Side chain swaps in a minibinder against a HigA antidote protein

The target was a bacterial addiction module antidote protein of the HigA family.

Target sequence: MKKLKPVSPGELLLEEFLKPMAISRYRLAKEIEVPAQRIGDIVAGKRGVSADTDLRLCRFFGLSNGYWLRAQAAHDSELAERALGAQLQRIRPWSARPAPLAPRPKNTSLLRLNRHD

Starting binder sequence: MSPAERKRLLDAFRRLQRAAFLEAGGDPGDLAGKAGAHSRVKEALREFKDVARDVTTPEDYAKLEPVFDKWAAGEITSQELVRELVEVLNEILA

Predicted complex (target, then binder):
Amino acid sequence: MKKLKPVSPGELLLEEFLKPMAISRYRLAKEIEVPAQRIGDIVAGKRGVSADTDLRLCRFFGLSNGYWLRAQAAHDSELAERALGAQLQRIRPWSARPAPLAPRPKNTSLLRLNRHD
Amino acid sequence: MSPAERKRLLDAFRRLQRAAFLEAGGDPGDLAGKAGAHSRVKEALREFKDVARDVTTPEDYAKLEPVFDKWAAGEITSQELVRELVEVLNEILA
Repeated sequence: MKKLKPVSPGELLLEEFLKPMAISRYRLAKEIEVPAQRIGDIVAGKRGVSADTDLRLCRFFGLSNGYWLRAQAAHDSELAERALGAQLQRIRPWSARPAPLAPRPKNTSLLRLNRHD
Repeated sequence: MSPAERKRLLDAFRRLQRAAFLEAGGDPGDLAGKAGAHSRVKEALREFKDVARDVTTPEDYAKLEPVFDKWAAGEITSQELVRELVEVLNEILA
């Protein structure tokens, strides 16, 4: 079964901005004053978007600051959740337990470890 | 389904995924951009529905419909739409 991957900032940049607007990676790099290889690496998924690059892209495209950082956070969080799986459930929240006094069904049977990282 | 049909379906879904992320990436105060982004989600969803109707069985298509209906009713966000559709597609494409 083929896993459906989350959308990355690089894919958004390429498919939803550069291609529709007919802007080359080279021209974008010139316009926002970064090395062309940085743009290429971001598009290829080899490099994340820094706050510096986010601001430059947002200025150029007229987006709210943090746009690319939010896209990156969503992408990275989803991948991390997939990789961690049941491991997250072993972490006890700092706060007190939920208010209901009646017991709820237990979820402890979720700790099967047949996943590849 | 054929490899070509699978590709058509996944390509249409990928466009929907990107539209939903584009919509979610906006600042709450960016209303004009948000309205346009929502329209792109509607269009991408329509395209995905058309492809899915063409390449899946009626039984498999019926599994998608509740998710479409929830989004159309405003009960879930576009990102929730995508997440729920991933689960159904994983089942259909298994």

Every binding outcome here rests on predicted structures, so both were computed rather than measured.

1. The first candidate carried G25I, in the binder's first helix, and the swap was predicted to be very helpful. Glycine had offered only a backbone hydrogen bond to the target's R70. Isoleucine kept that bond and added packing against target residues Y67, R70 and A71, probably covering a surface that glycine had left bare. This candidate became the template, the best design so far and the base for further swaps.

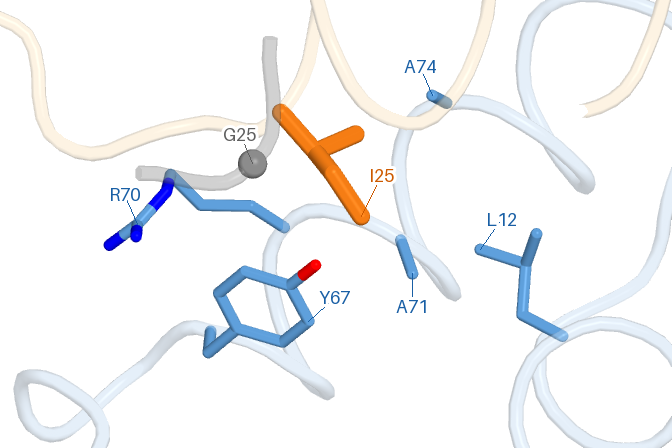
G25I beside target residues Y67, R70 and A71, with the old residue in gray, the new one in orange and the target's residues in blue. Each close-up shows one of several predicted models, with close polar atoms joined by dashes; a bond that most other predictions lack is treated as absent in the text.

2. Next door, A24F was predicted to be helpful too. Alanine had made no lasting contact with the target, whereas the phenylalanine ring reached the target's A74. The gain plausibly came from widening the nonpolar contact along the same target helix. F24 joined the template.

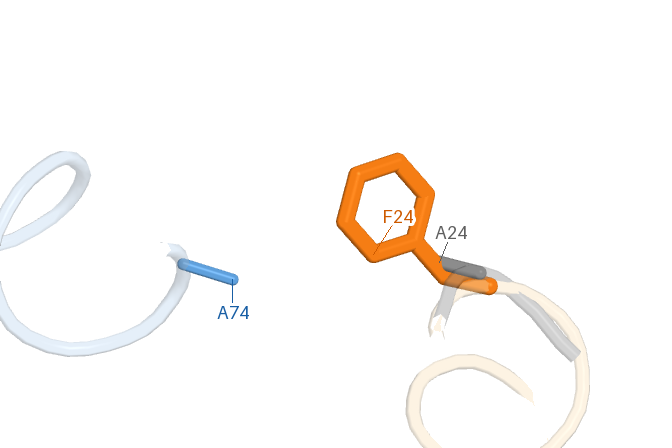
A24F shown with the target's A74.

3. D11E, R14K and F21W, all in the first helix, were together predicted to be very harmful. In the template, D11 had only grazed the target, but R14 had formed a salt bridge with target E11 and hydrogen bonds to the target backbone at K3 and K5. F21 had nestled among the target's V7, L12, A71 and A74. The candidate could not be placed reliably on the target, so there were no new contacts to compare. Lysine has fewer hydrogen bond donors than arginine, and tryptophan may have been too bulky, but no single swap could be blamed. None was kept.

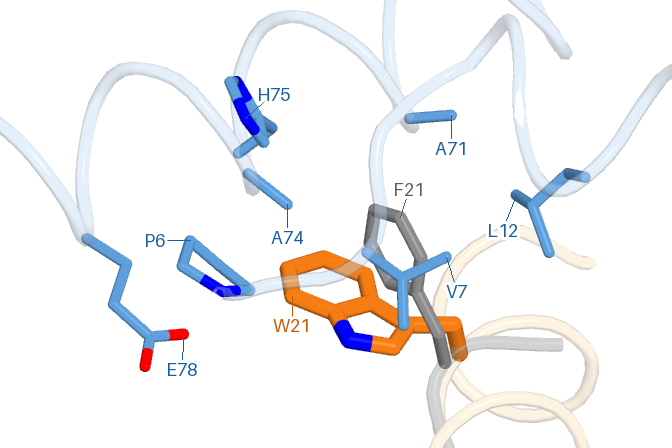
F21W among target residues V7, L12, A71 and A74.

4. Combining L22A in the first helix with R40H and A44K in the second was predicted to be helpful. L22 had rested against the target's L12 and E16, while alanine only brushed target residues L12 and Y67. At position 40, a salt bridge to target E16 became a hydrogen bond, and position 44 had no stable contact before or after. These contacts did not readily explain the gain, and all three swaps entered the template as a set.

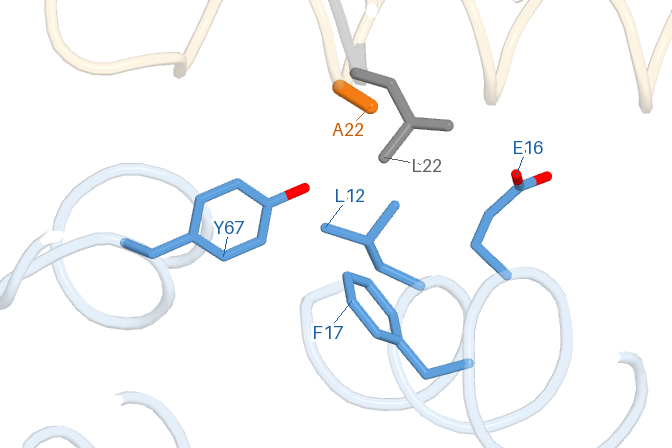
L22A with target residues L12, E16, F17 and Y67.

5. N90V, in the fourth helix, came out as harmless in the prediction, with no clear change either way. Asparagine had hydrogen bonded to the target backbone at M1 and K2, and valine leaned on M1 instead. Polar and nonpolar contact seemed to be a fair trade at this end of the target. The template kept N90.

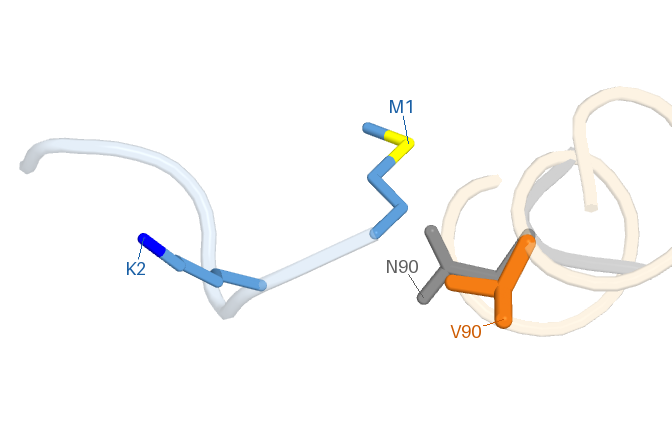
N90V next to the target's M1 and K2.

6. I25E was predicted to be very harmful. Glutamate touched the same target residues as isoleucine, Y67, R70 and A71, and kept the backbone hydrogen bond. However, the binder shifted, with its L10 leaving target M1 and its Q17 leaving target L4. A likely cause was the cost of stripping water from a charged group on a largely nonpolar patch, even with the target's R70 nearby. I25 stayed.

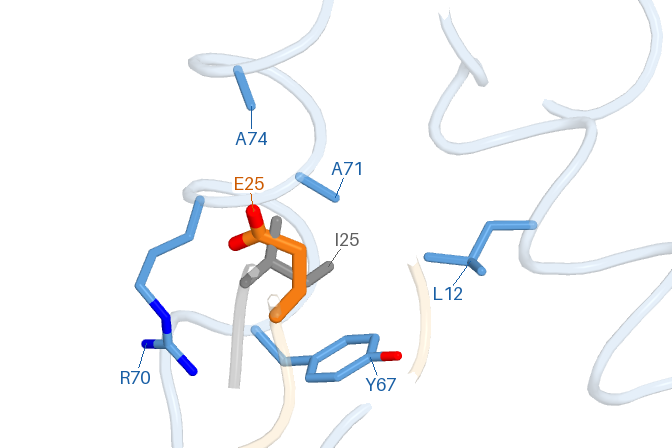
I25E against target residues Y67, R70 and A71.

7. The prediction for R18V, in the first helix, was harmful. Arginine had stretched across the target's V7, E11, E15 and E16, forming salt bridges with E11 and E16. Valine picked up target L12 but lost both bridges and no longer reached E15. A short, branched side chain probably supplied neither the reach nor the charge that suited this acidic stretch, and the swap was dropped.

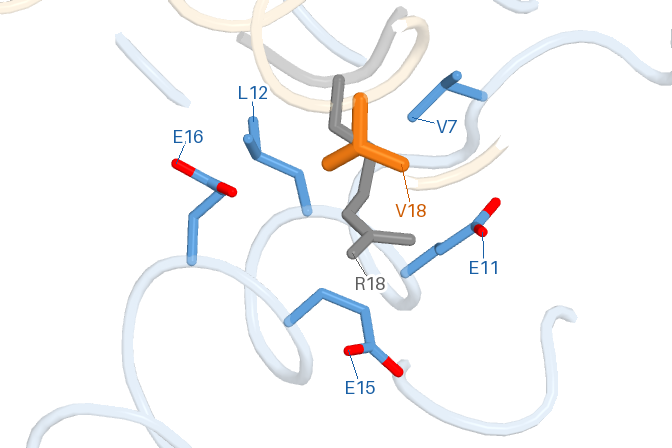
R18V with target residues V7, E11, L12, E15 and E16.

8. F21Y added just a hydroxyl group and was predicted to be very harmful. Tyrosine still lay against the target's V7, L12 and A74, and it gained a hydrogen bond to the backbone of target H75. But it lost target A71, and the binder's R14 lost its bond to the backbone of target P6. Making room for the polar tip may have unseated the ring. The template retained F21.

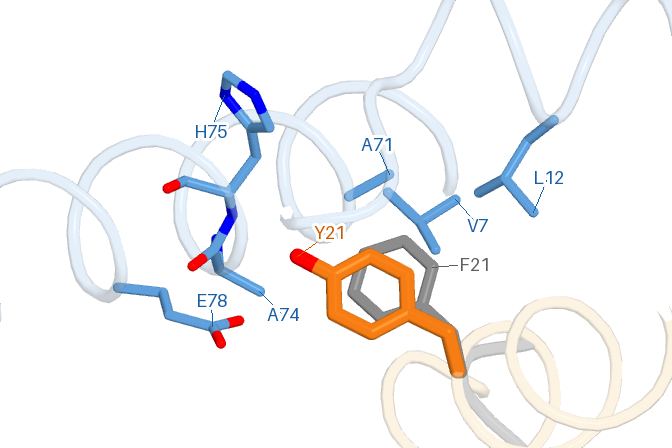
F21Y among target residues V7, L12, A71, A74 and H75.

9. A candidate with I25Q, D27W and L93W was predicted to be very harmful. Q25 kept isoleucine's contacts and added a hydrogen bond to the backbone of target A71. In the loop after the first helix, W27 gave up aspartate's hydrogen bond to target S64 and lay against target R70. In the fourth helix, W93 reached target M1, which leucine had not. A polar residue at 25 was a reasonable suspect, given I25E, but its effect could not be separated from those of the tryptophans. The set was discarded.

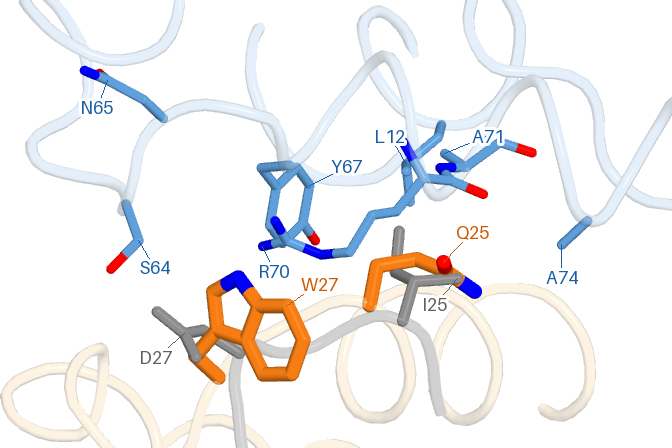
I25Q and D27W with target residues S64, Y67, R70 and A71.

10. Q17Y, F21L and A22V were predicted to be harmless as a group, ranking about level with the template. Q17 had touched the target's L4 and V7 and bonded to its backbone at K5. Tyrosine instead lay on target P6 and V7 and hydrogen bonded to target E78 and R82. L21 held on to target V7 and L12 but fell short of A71 and A74, while V22 remained as peripheral as alanine. The new bonds may have offset the reduced packing at 21. The template was unchanged.

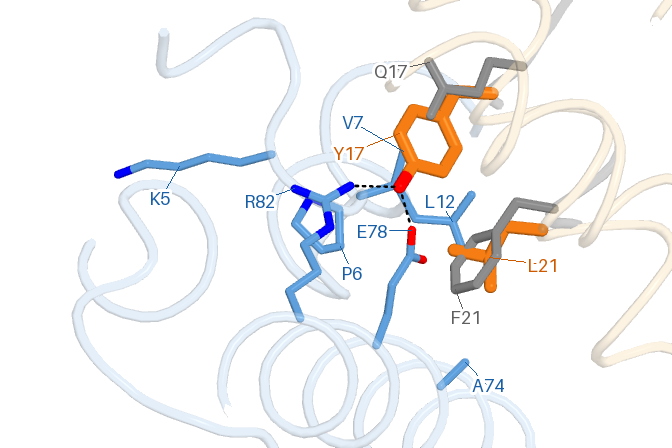
Q17Y and F21L with target residues P6, V7, L12, E78 and R82.

11. For Q17D, R18H and N90I together, the predicted effect was very harmful. The shorter D17 lost glutamine's bond to the backbone of target K5 and hardly reached the surface. H18 kept arginine's neighbours but replaced its salt bridges with a hydrogen bond to target E11. I90 could not repeat asparagine's bonds to the target backbone and only skimmed M1. These losses may have added up, and placing aspartate near an acidic stretch might have made matters worse. None was carried forward.

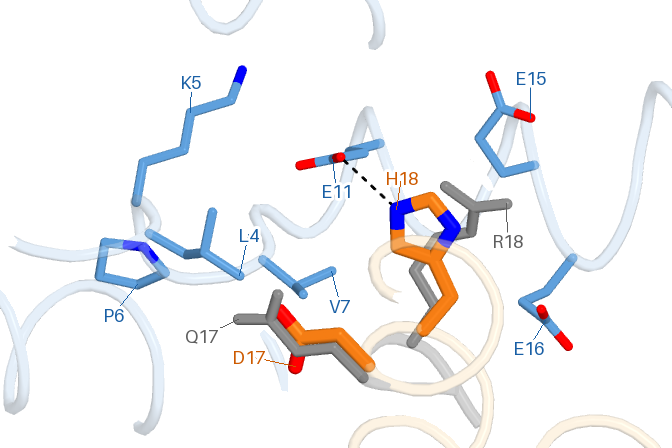
R18H and Q17D with target residues K5, V7, E11, E15 and E16.

12. I25V was predicted to be harmless, making little difference. Like isoleucine, valine sat against the target's Y67, R70 and A71 and kept the backbone bond to R70, although the binder's R14 lost its bond to target P6. A slightly smaller branched, nonpolar side chain apparently served this patch about as well. With no clear gain, I25 remained.

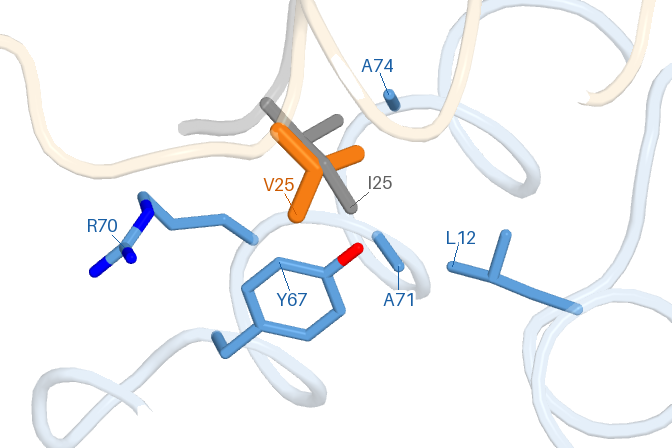
I25V against target residues Y67, R70 and A71.

13. In the binder's loop, D30Y was predicted to be very harmful. Aspartate had only brushed the target's S64, and tyrosine found no steady partner, so the contacts did not explain the size of the drop. The loop may have needed a small or acidic residue to hold its shape. D30 was retained.

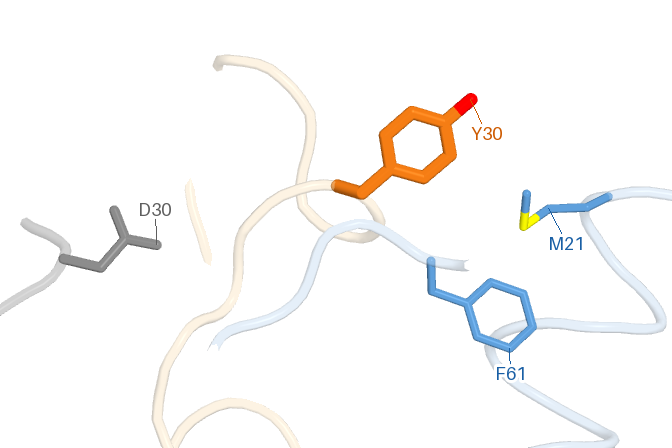
D30Y with target residues M21 and F61, the old binder laid onto the new pose.

14. Q17V, R18M and D27R added up to a harmless change in the prediction, roughly matching the template. V17 kept only the contact with target L4. M18 lost the salt bridges but still spanned the target's V7, E11, E15 and E16, suggesting that a long, flexible side chain was part of arginine's value. R27 lost the hydrogen bond to target S64 and came close to the like charge of target R70. Meanwhile, the binder's D30 formed hydrogen bonds to S64, which may have compensated. The template stayed as it was.

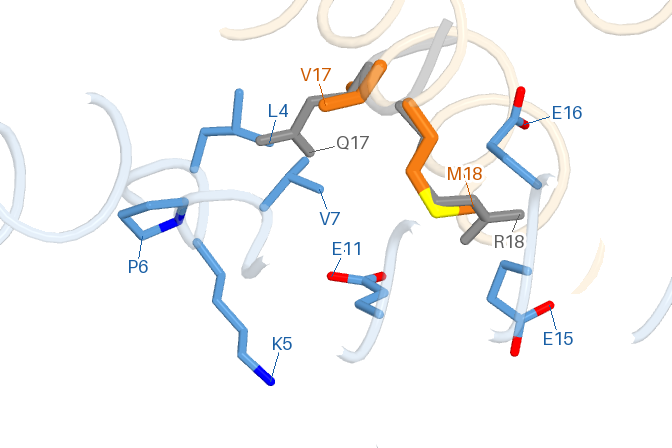
R18M and Q17V with target residues L4, V7, E11, E15 and E16.

15. The loop swap G26T was predicted to be helpful. Glycine had grazed the target's R70, and threonine made similarly faint contact with R70 and Y67. The clearer change lay further along the binder's loop, where D30 took over from D27 in hydrogen bonding to target S64. Threonine allows fewer backbone shapes than glycine, so it may have settled the loop in a more favorable position. T26 went into the template.

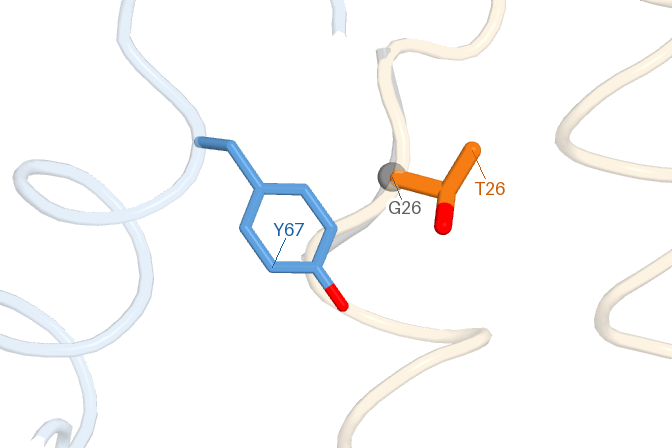
G26T near the target's Y67.

16. L93D, near the end of the fourth helix, was predicted to be harmless, with essentially no change. Neither leucine nor aspartate made lasting contact with the target, which probably explained why such different chemistry mattered so little. The template kept L93.

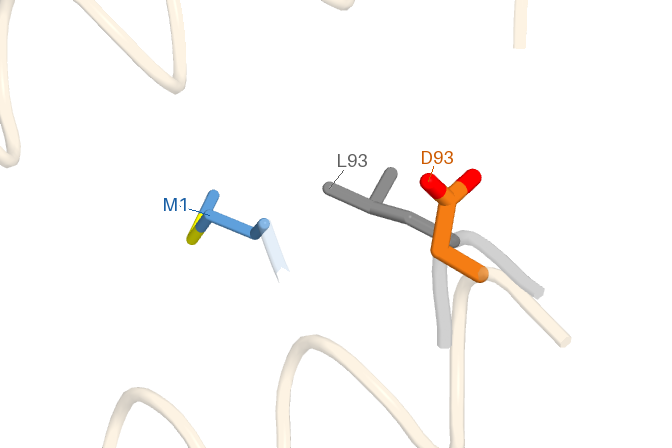
L93D shown with the target's M1.

17. The combination of R18Q, A22G and I25M was predicted to be harmful. Q18 hydrogen bonded to target E11 but lost the salt bridges and the contact with target V7. G22 gained a backbone hydrogen bond to target Y67, M25 kept isoleucine's contacts, and the binder's D30 let go of target S64. Lost charge pairing and a helix loosened by glycine were both plausible causes, though neither was tested alone here. The swaps were not adopted.

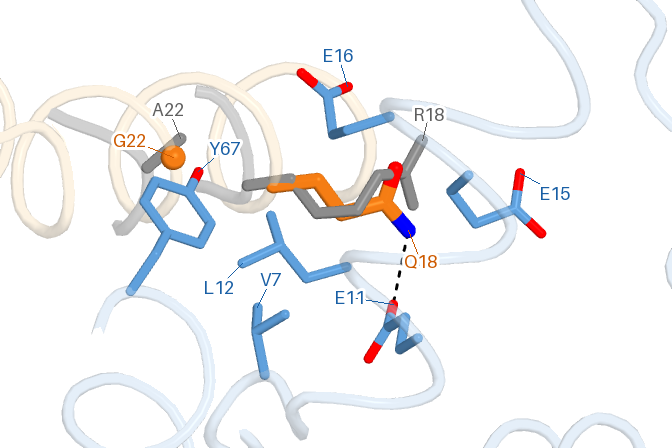
R18Q and A22G with target residues V7, E11, E15, E16 and Y67.

The best design in the series was candidate 15, which carried L22A, A24F, G25I, G26T, R40H and A44K. It was predicted to bind far better than the starting design, and its interface was modelled with confidence.

Final binder sequence: MSPAERKRLLDAFRRLQRAAFAEFITDPGDLAGKAGAHSHVKEKLREFKDVARDVTTPEDYAKLEPVFDKWAAGEITSQELVRELVEVLNEILA

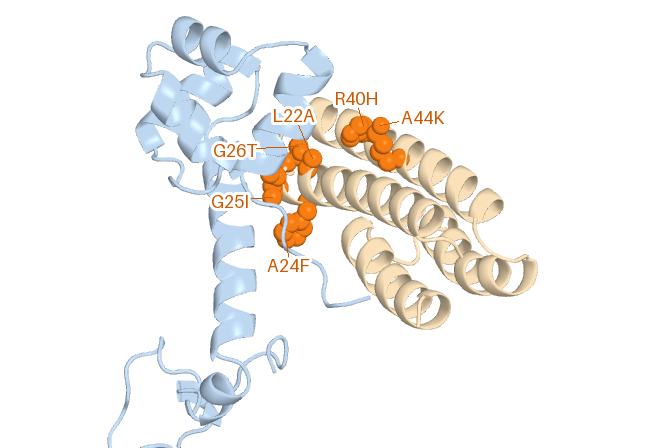
The whole final complex, with the target in pale blue, the binder in pale orange and the side chains that differ from the start as orange spheres.

Overall, the predictions favored a binder whose first helix carried the interface, with a nonpolar centre at positions 21 and 25. Phenylalanine at 21 suited the surface formed by the target's V7, L12, A71 and A74, and leucine was tolerated alongside other swaps. Isoleucine or valine at 25 suited the target's Y67, R70 and A71. Phenylalanine at 24 also helped, although it was not among the steady contacts of the final complex.

Around that centre, the predictions favored long polar side chains. The binder's R14 and R18 paired with the target's E11, R18 also with its E16, and R14 and Q17 bonded to the target backbone around K5. Threonine was preferred to glycine at binder position 26, with D30 bonding to target S64 and H40 to target E16. The binder's F13, V86, L89 and N90 covered the target's N-terminal end, where binder positions 90 and 93 allowed some variation.

The predictions argued against glycine or glutamate at binder position 25, tyrosine at 21 or 30, and a short side chain such as valine at 18. K14, D17, H18, Q18, W21 and Q25 were also suspect, but each appeared only in a combination. An extra hydrogen bond was no guarantee of better predicted binding, especially when it brought a polar group into the nonpolar centre.